# Shaping a minibinder against an Icd-like protein

The target is the host cell division inhibitor Icd-like protein from Gammaproteobacteria.

Target sequence: MREQPPTRHRPTLYLVYATPLADGRTVKDTVAARDEDEAYQKARELYPRDRFAVTVYLQSADDD

Starting binder: MSSKEYIKELIKKVVEENGGKPMSSKKIKKLVEKIAPDLDEAIYNFIIDEAQEFAREGMKKLDEEPLKLIEKRLDKLLARKQ

All structures and binding effects described here are computed, and none has been measured.

## 1. I48M

Q: Binder I48, in helix 3, rests against T55 on a target strand. What does the substitution I48M do?

A: It is predicted to impair binding, so the starting design remains the current lead. Methionine keeps the T55 contact and reaches target Y57, while binder F46 and L77 gain contacts with target L21. These added contacts do not explain the result, though a more flexible side chain may cost more to hold in place.

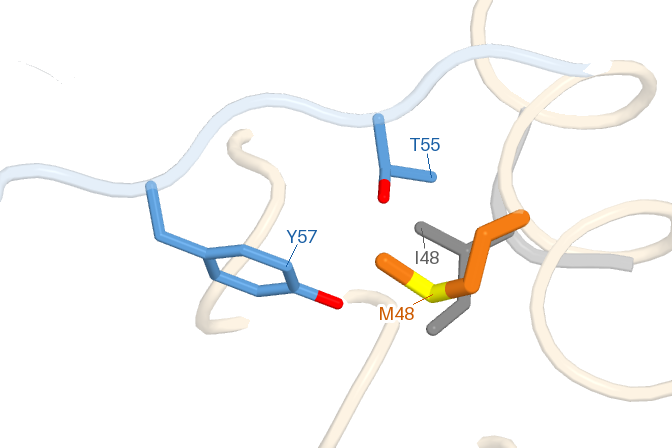
Close-up of I48M with target T55 and Y57, showing the old side chain in gray, the new one in orange and target residues in blue. Only one of the repeated predictions is pictured each time, with dashes for its possible hydrogen bonds; the text counts only contacts that most of the models share.

## 2. R56W

Q: Binder R56 forms a salt bridge with target D37 and lies against Y40 on the same target helix. How does R56W fare?

A: Predicted affinity decreases sharply. Tryptophan only grazes target D37 and Q41, and binder N45 loses its hydrogen bonds to the target backbone. The bulky, neutral ring cannot replace the charge pair and may also shift helix 3.

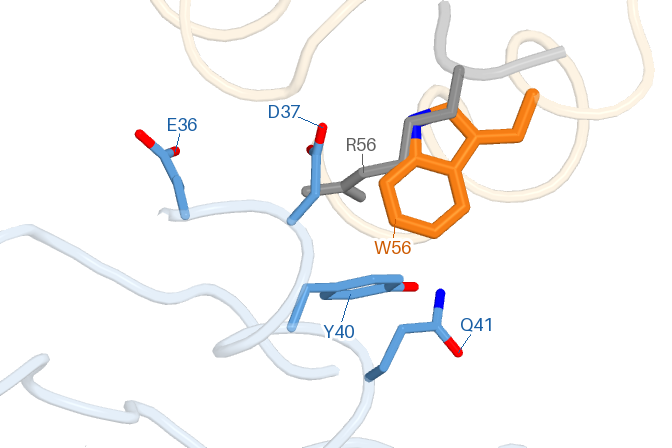
R56W beside target E36, D37, Y40 and Q41.

## 3. K27E, I48R and E50I

Q: Binder K27 has no steady partner, I48 touches target T55, and E50 pairs with target R49. What follows from K27E, I48R and E50I together?

A: The variant is expected to hurt badly, and it has no reliable modelled position on the target. Isoleucine cannot form the salt bridge, which may contribute, but the effects of these substitutions cannot be separated.

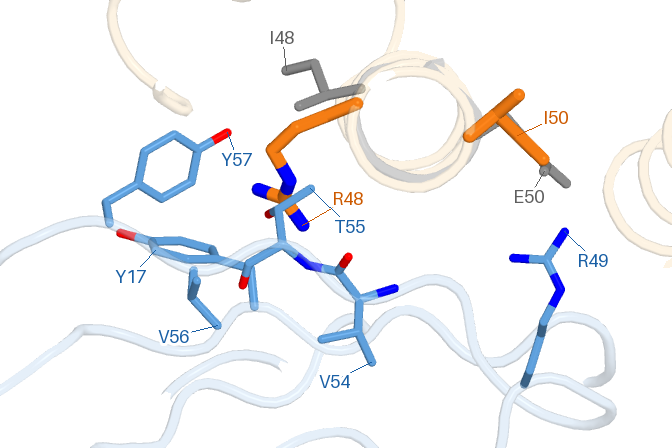
I48R and E50I laid onto the earlier design's pose, near target R49, T55 and Y57.

## 4. S25T, K27D and Q52H

Q: Binder S25, in helix 2, hydrogen-bonds to target E36 and the V56 backbone and touches Y57. Binder Q52 also bonds to E36, while K27 has no lasting contact. What happens with S25T, K27D and Q52H?

A: The combination is predicted to diminish binding. Threonine holds target E36 but loses V56 and Y57, and histidine trades the E36 bond for contact with target Y40. Threonine's branch may fit poorly beside the strand, though the other substitutions could also matter.

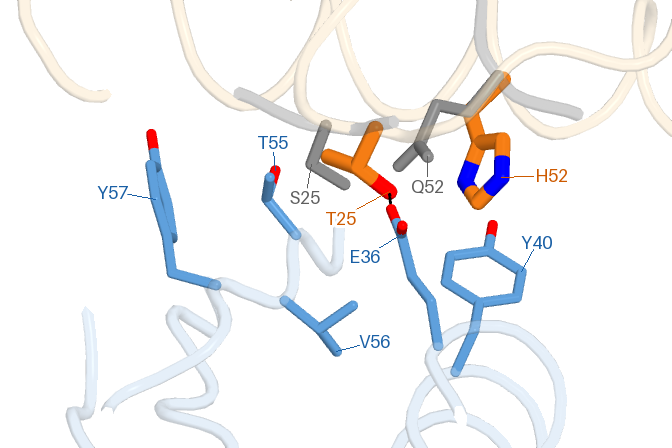
S25T and Q52H with target E36, Y40, V56 and Y57.

## 5. N45K

Q: Binder N45, in helix 3, hydrogen-bonds to target T19 and T55 and to the backbone of Y17 and A53. What is the effect of N45K?

A: This substitution is expected to reduce affinity. Lysine still leans on target T55 but makes none of those bonds, and a new salt bridge from binder E53 to target R49 does not compensate. Asparagine's short amide both donates and accepts hydrogen bonds, which probably suits these strands better than a long chain that only donates.

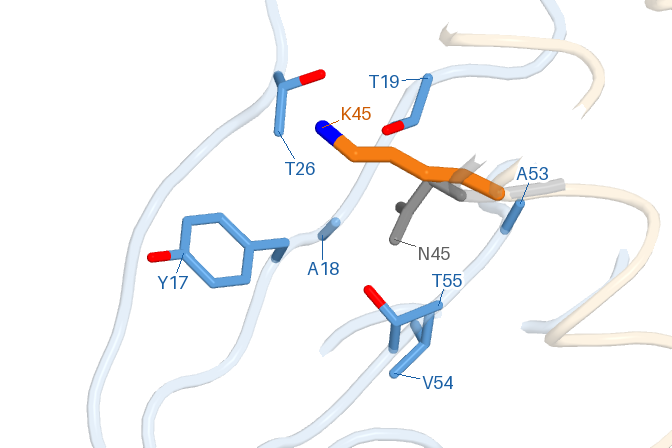
N45K among target Y17, T19, A53 and T55.

## 6. S25K

Q: Binder S25 sits between the target's acidic E36 and the strand carrying V56 and Y57. How does S25K play out?

A: Predicted affinity decreases. Lysine gains a salt bridge with target E36 and lies along T55, V56 and Y57, but binder K29 loses its contact with Y57. Making room for a long side chain may cost more than the charge pair returns.

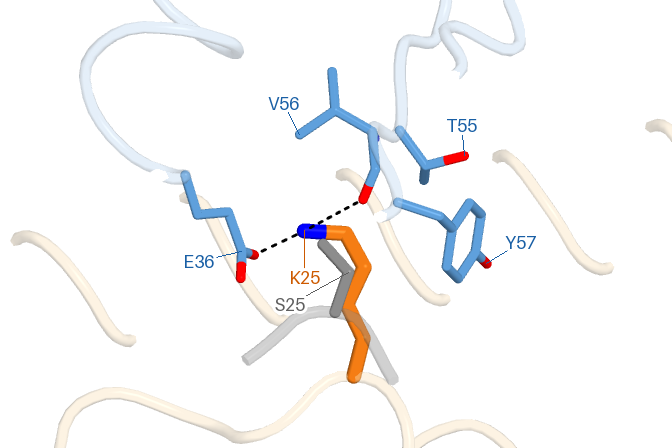
S25K next to target E36, T55, V56 and Y57.

## 7. N45R and R73Q

Q: Binder N45 bonds to the target strands. Binder R73, in helix 4, touches target L21 and bonds to the backbone of R49 and F52, close to the positive charges of target R44 and R49. What do N45R and R73Q do?

A: Together they are predicted to impair binding. The new arginine bonds to target T19 and T55, and glutamine retains only L21. Both positions lose their bonds to the target backbone, which may outweigh any relief of charge repulsion.

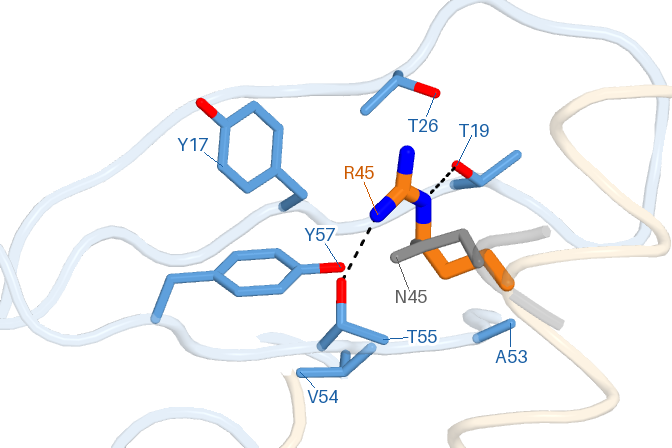
N45R with target Y17, T19, A53, V54 and T55.

## 8. M23E, K27R and E41Q

Q: Binder M23, in a loop, brushes target E36, binder E41 brushes target T26, and K27 has no regular partner. How do M23E, K27R and E41Q compare with the current lead?

A: They are expected to hurt. The new side chains make little or no contact, but binder S25 loses much of its hold, including Y57 and the V56 backbone on the target. Binder K29 now bonds to that backbone instead, suggesting that peripheral substitutions can reseat helix 2.

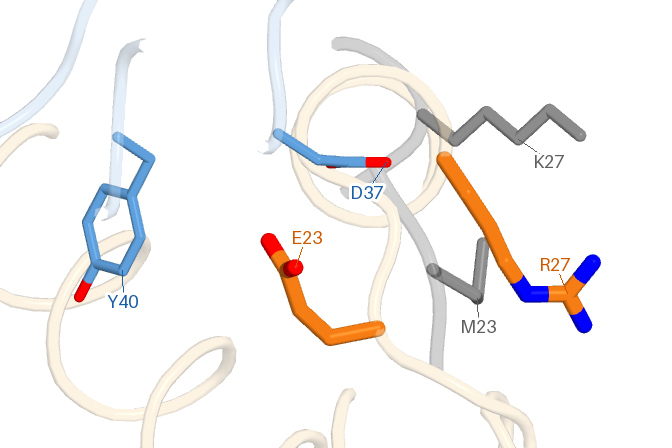
M23E and K27R with target D37 and Y40, the old binder laid onto the new pose.

## 9. E41F and N45W

Q: Binder E41 just reaches target T26, and N45 bonds across the target strands. What comes of the aromatic pair E41F and N45W?

A: Predicted affinity decreases steeply, and no dependable arrangement of the complex emerges. Tryptophan is plausibly too large for asparagine's polar site, although phenylalanine may share the blame.

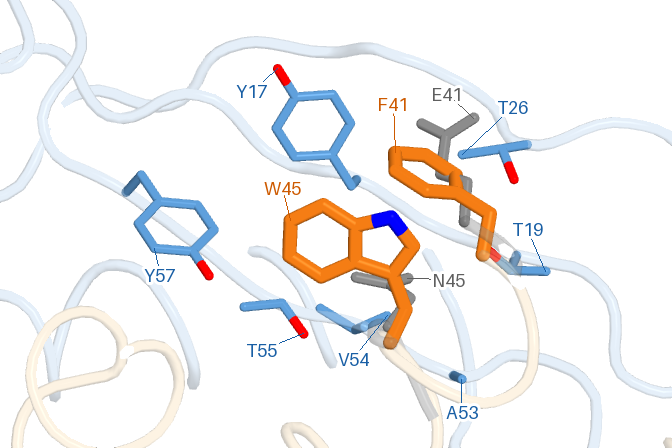
N45W and E41F with target Y17, T19, T26 and T55.

## 10. N45D, E53Q and L77M

Q: Binder N45 bonds to the strands, E53 contacts target Y40 and R49, and L77 meets target L21. What about N45D, E53Q and L77M?

A: This variant is expected to reduce affinity greatly, and its placement is uncertain. Aspartate resembles asparagine in shape, but its charged side chain cannot donate hydrogen bonds. That is a possible cause, which this combination does not isolate.

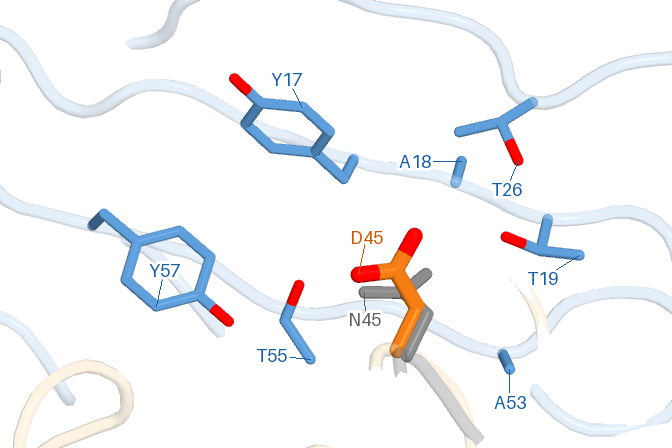
N45D laid onto the earlier design's pose, among target Y17, T19, A53 and T55.

## 11. S25H and R73A

Q: Binder S25 contacts target E36, V56 and Y57, while R73 bonds to the target backbone at R49 and F52. What results from S25H and R73A?

A: The pair is predicted to diminish binding severely. Without a trustworthy model of the complex, the reasons are tentative: histidine may crowd its site, and alanine cannot supply arginine's hydrogen bonds.

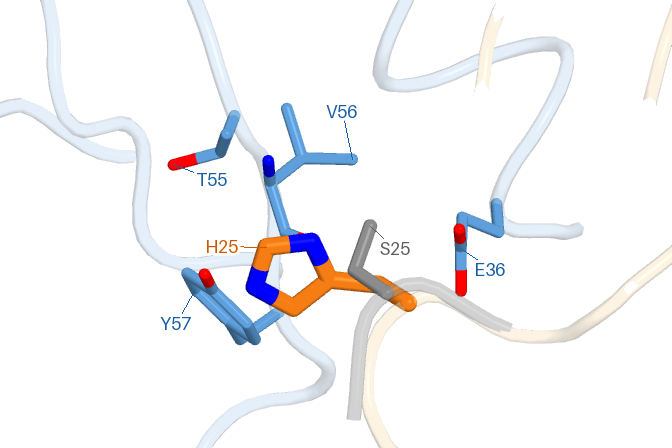
S25H laid onto the earlier design's pose, beside target E36, V56 and Y57.

## 12. S25R, K76R and R80Y

Q: Binder S25 bonds to target E36, K76 rests on target L21, and R80 bonds to the target's loop backbone at P20, A22 and G24. How do S25R, K76R and R80Y fare?

A: They are expected to hurt considerably, leaving no well-defined binding mode. Excess bulk at binder position 25 would fit the earlier variants, but the helix 4 substitutions may contribute too.

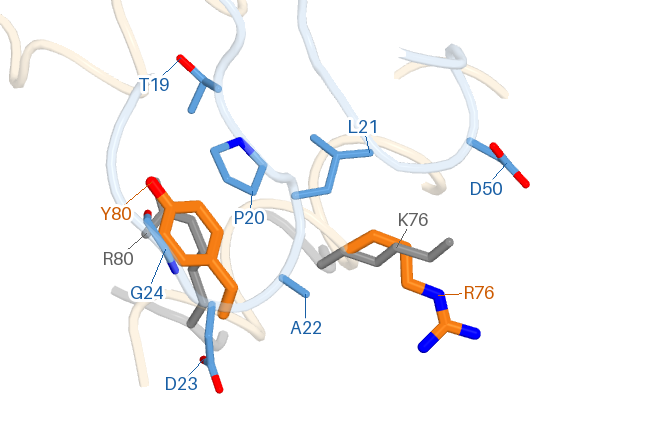
R80Y and K76R laid onto the earlier design's pose, near target P20, L21, A22 and G24.

## 13. S25A and Y44K

Q: Binder S25 bonds to target E36 and the V56 backbone, whereas binder Y44 has no consistent target contact. What do S25A and Y44K bring?

A: Predicted affinity increases, and both substitutions enter the current lead. Alanine keeps the bond from its own backbone to target E36 and still touches Y57. The serine hydroxyl's bonds disappear, as does the bond from binder N45 to target A53, and K44 finds no steady partner. Small size may matter more than a hydroxyl at position 25, but neither substitution can take sole credit.

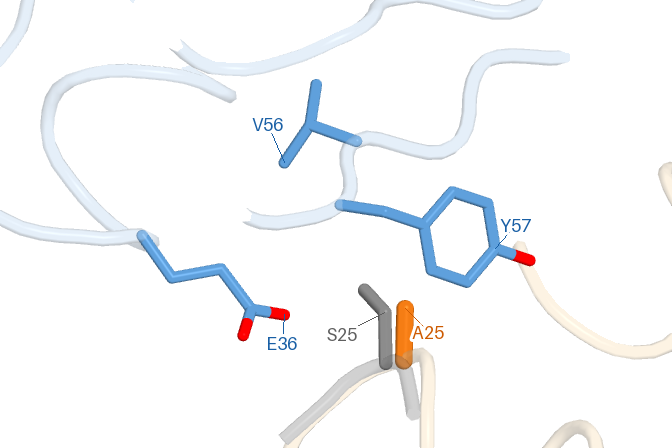
S25A with target E36, V56 and Y57.

## 14. A25S, D49E and R73K

Q: Binder A25 contacts target E36 and Y57. Binder D49 forms a salt bridge with target R44 and bonds to Y40 and the V54 backbone, while binder R73 holds the backbone of target R49 and F52. What happens with A25S, D49E and R73K?

A: The variant is predicted to impair binding heavily and cannot be placed with confidence. All charges are preserved, so geometry is a likely cause: glutamate is longer than aspartate, and lysine lacks arginine's broad array of hydrogen-bond donors. Restoring serine may add to the loss.

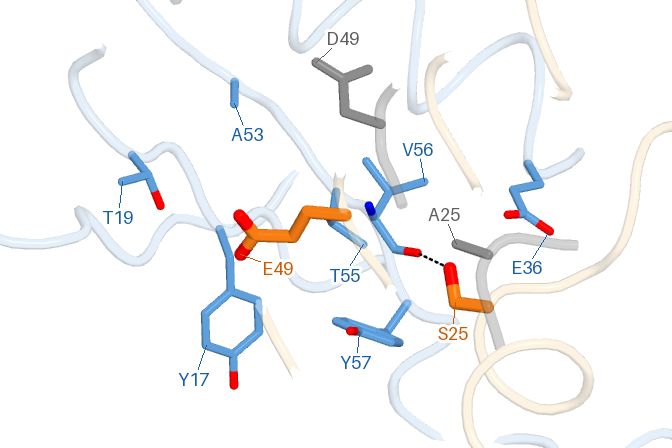
D49E and A25S with target E36, A53, T55 and Y57.

## 15. R80A

Q: In the current lead, binder R80 bonds to the backbone of target P20 and G24 and touches A22. What does R80A do?

A: It is predicted to boost binding and is carried forward. Alanine gives up those bonds and nestles against target A22 and D23, while binder A42 gains contact with target G24. A small side chain may let this loop settle closer to the binder.

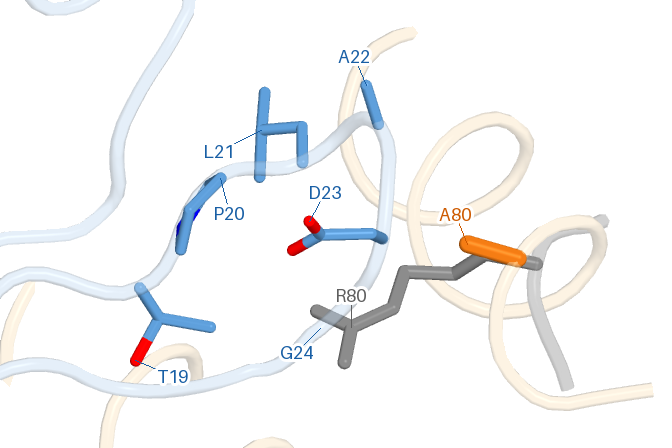
R80A beside target P20, A22, D23 and G24.

## 16. S3L, I35R and K81L

Q: Binder S3, in helix 1, and I35, in helix 2, have no stable target contacts, and K81 only skims target G24. What is the effect of S3L, I35R and K81L?

A: The set is expected to enhance affinity and joins the current lead. L3 and R35 still lack steady partners, and L81 lightly brushes target D23 and G24. The contacts do not explain the gain.

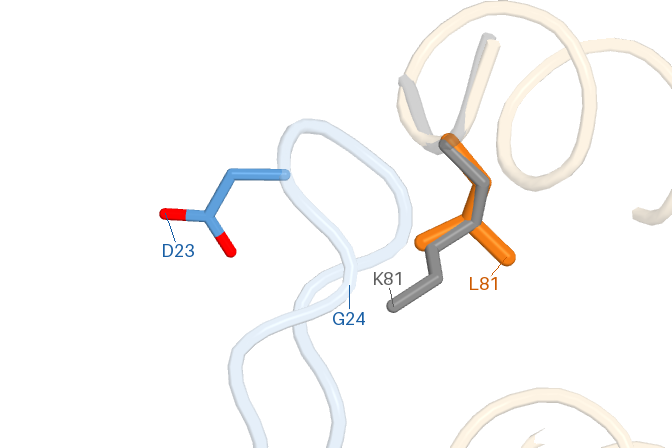
K81L near target D23 and G24.

## 17. K29Q, A42N and N45Y

Q: Binder K29 lies against target Y57, A42 meets target G24, and N45 bonds to target Y17, T19 and T55. How do K29Q, A42N and N45Y turn out?

A: Predicted affinity decreases markedly. Glutamine keeps the Y57 contact, and N42 adds hydrogen bonds to target G24 and T26. Tyrosine touches target Y17, T26 and T55 without hydrogen bonding. Losing the N45 network is a plausible cause, consistent with N45K alone.

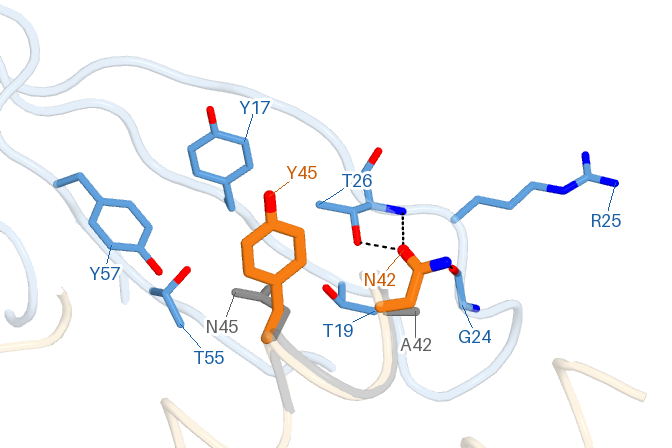
N45Y and A42N with target Y17, T19, G24, T26 and T55.

## 18. K29V and A42K

Q: With binder K29 on target Y57 and binder A42 on target G24, what do K29V and A42K do?

A: They are predicted to diminish binding strongly, so the current lead stands. Valine still touches Y57, and the new lysine reaches target T19 and bonds to the G24 backbone. Binder N45, though unchanged, loses its hold on target Y17 and T55. The lysine, a helical turn away, may disturb it, but K29V cannot be excluded.

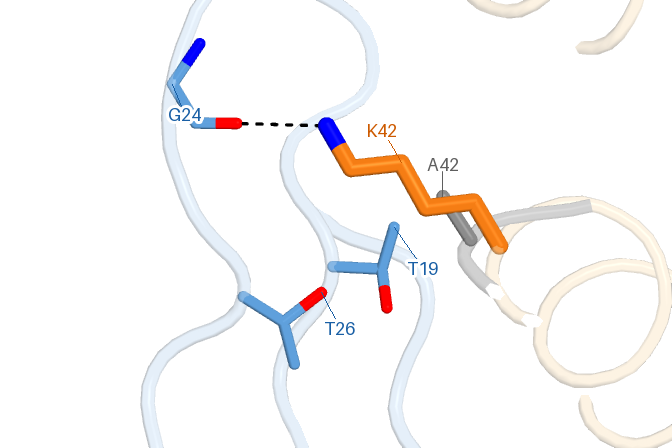
A42K with target T19, G24 and T26.

## What this target wants from a binder

The best design is variant 16, which carries S3L, S25A, I35R, Y44K, R80A and K81L. It is predicted to improve binding greatly over the start.

Final binder: MSLKEYIKELIKKVVEENGGKPMSAKKIKKLVEKRAPDLDEAIKNFIIDEAQEFAREGMKKLDEEPLKLIEKRLDKLLAALQ

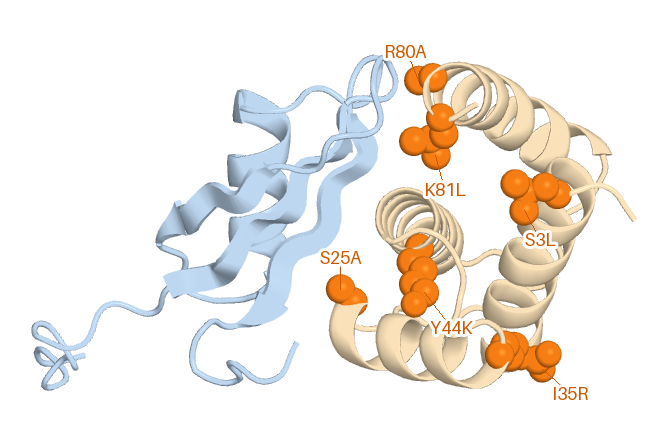
The whole final complex, with the target in pale blue, the binder in pale orange and side chains that differ from the start as orange spheres.

The predictions favor a precisely fitted polar center on binder helix 3. Asparagine at 45 bonds to target Y17, T19 and T55, and every variant replacing it is expected to hurt. Aspartate at 49 links target Y40, R44 and V54, while arginine at 73, on helix 4, holds the target backbone despite nearby positive charges. The evidence for those two positions comes from their contacts and from combined substitutions.

Around this center, the predictions favor keeping binder I48 against target T55 and binder R56 against target Y40. Binder E50 supplies a negative charge for target R49, and Q52 a hydrogen bond for target E36. The nonpolar parts of binder F46, K76 and L77 gather around target L21.

Small side chains appear to suit the edges: alanine at binder position 25, beside target E36 and Y57, and at 42 and 80, against the target loop from A22 to G24. The predictions argue against bulk at these sites, against assuming that similar residues are interchangeable, and against adding contacts at the expense of the hydrogen bonds made by binder N45.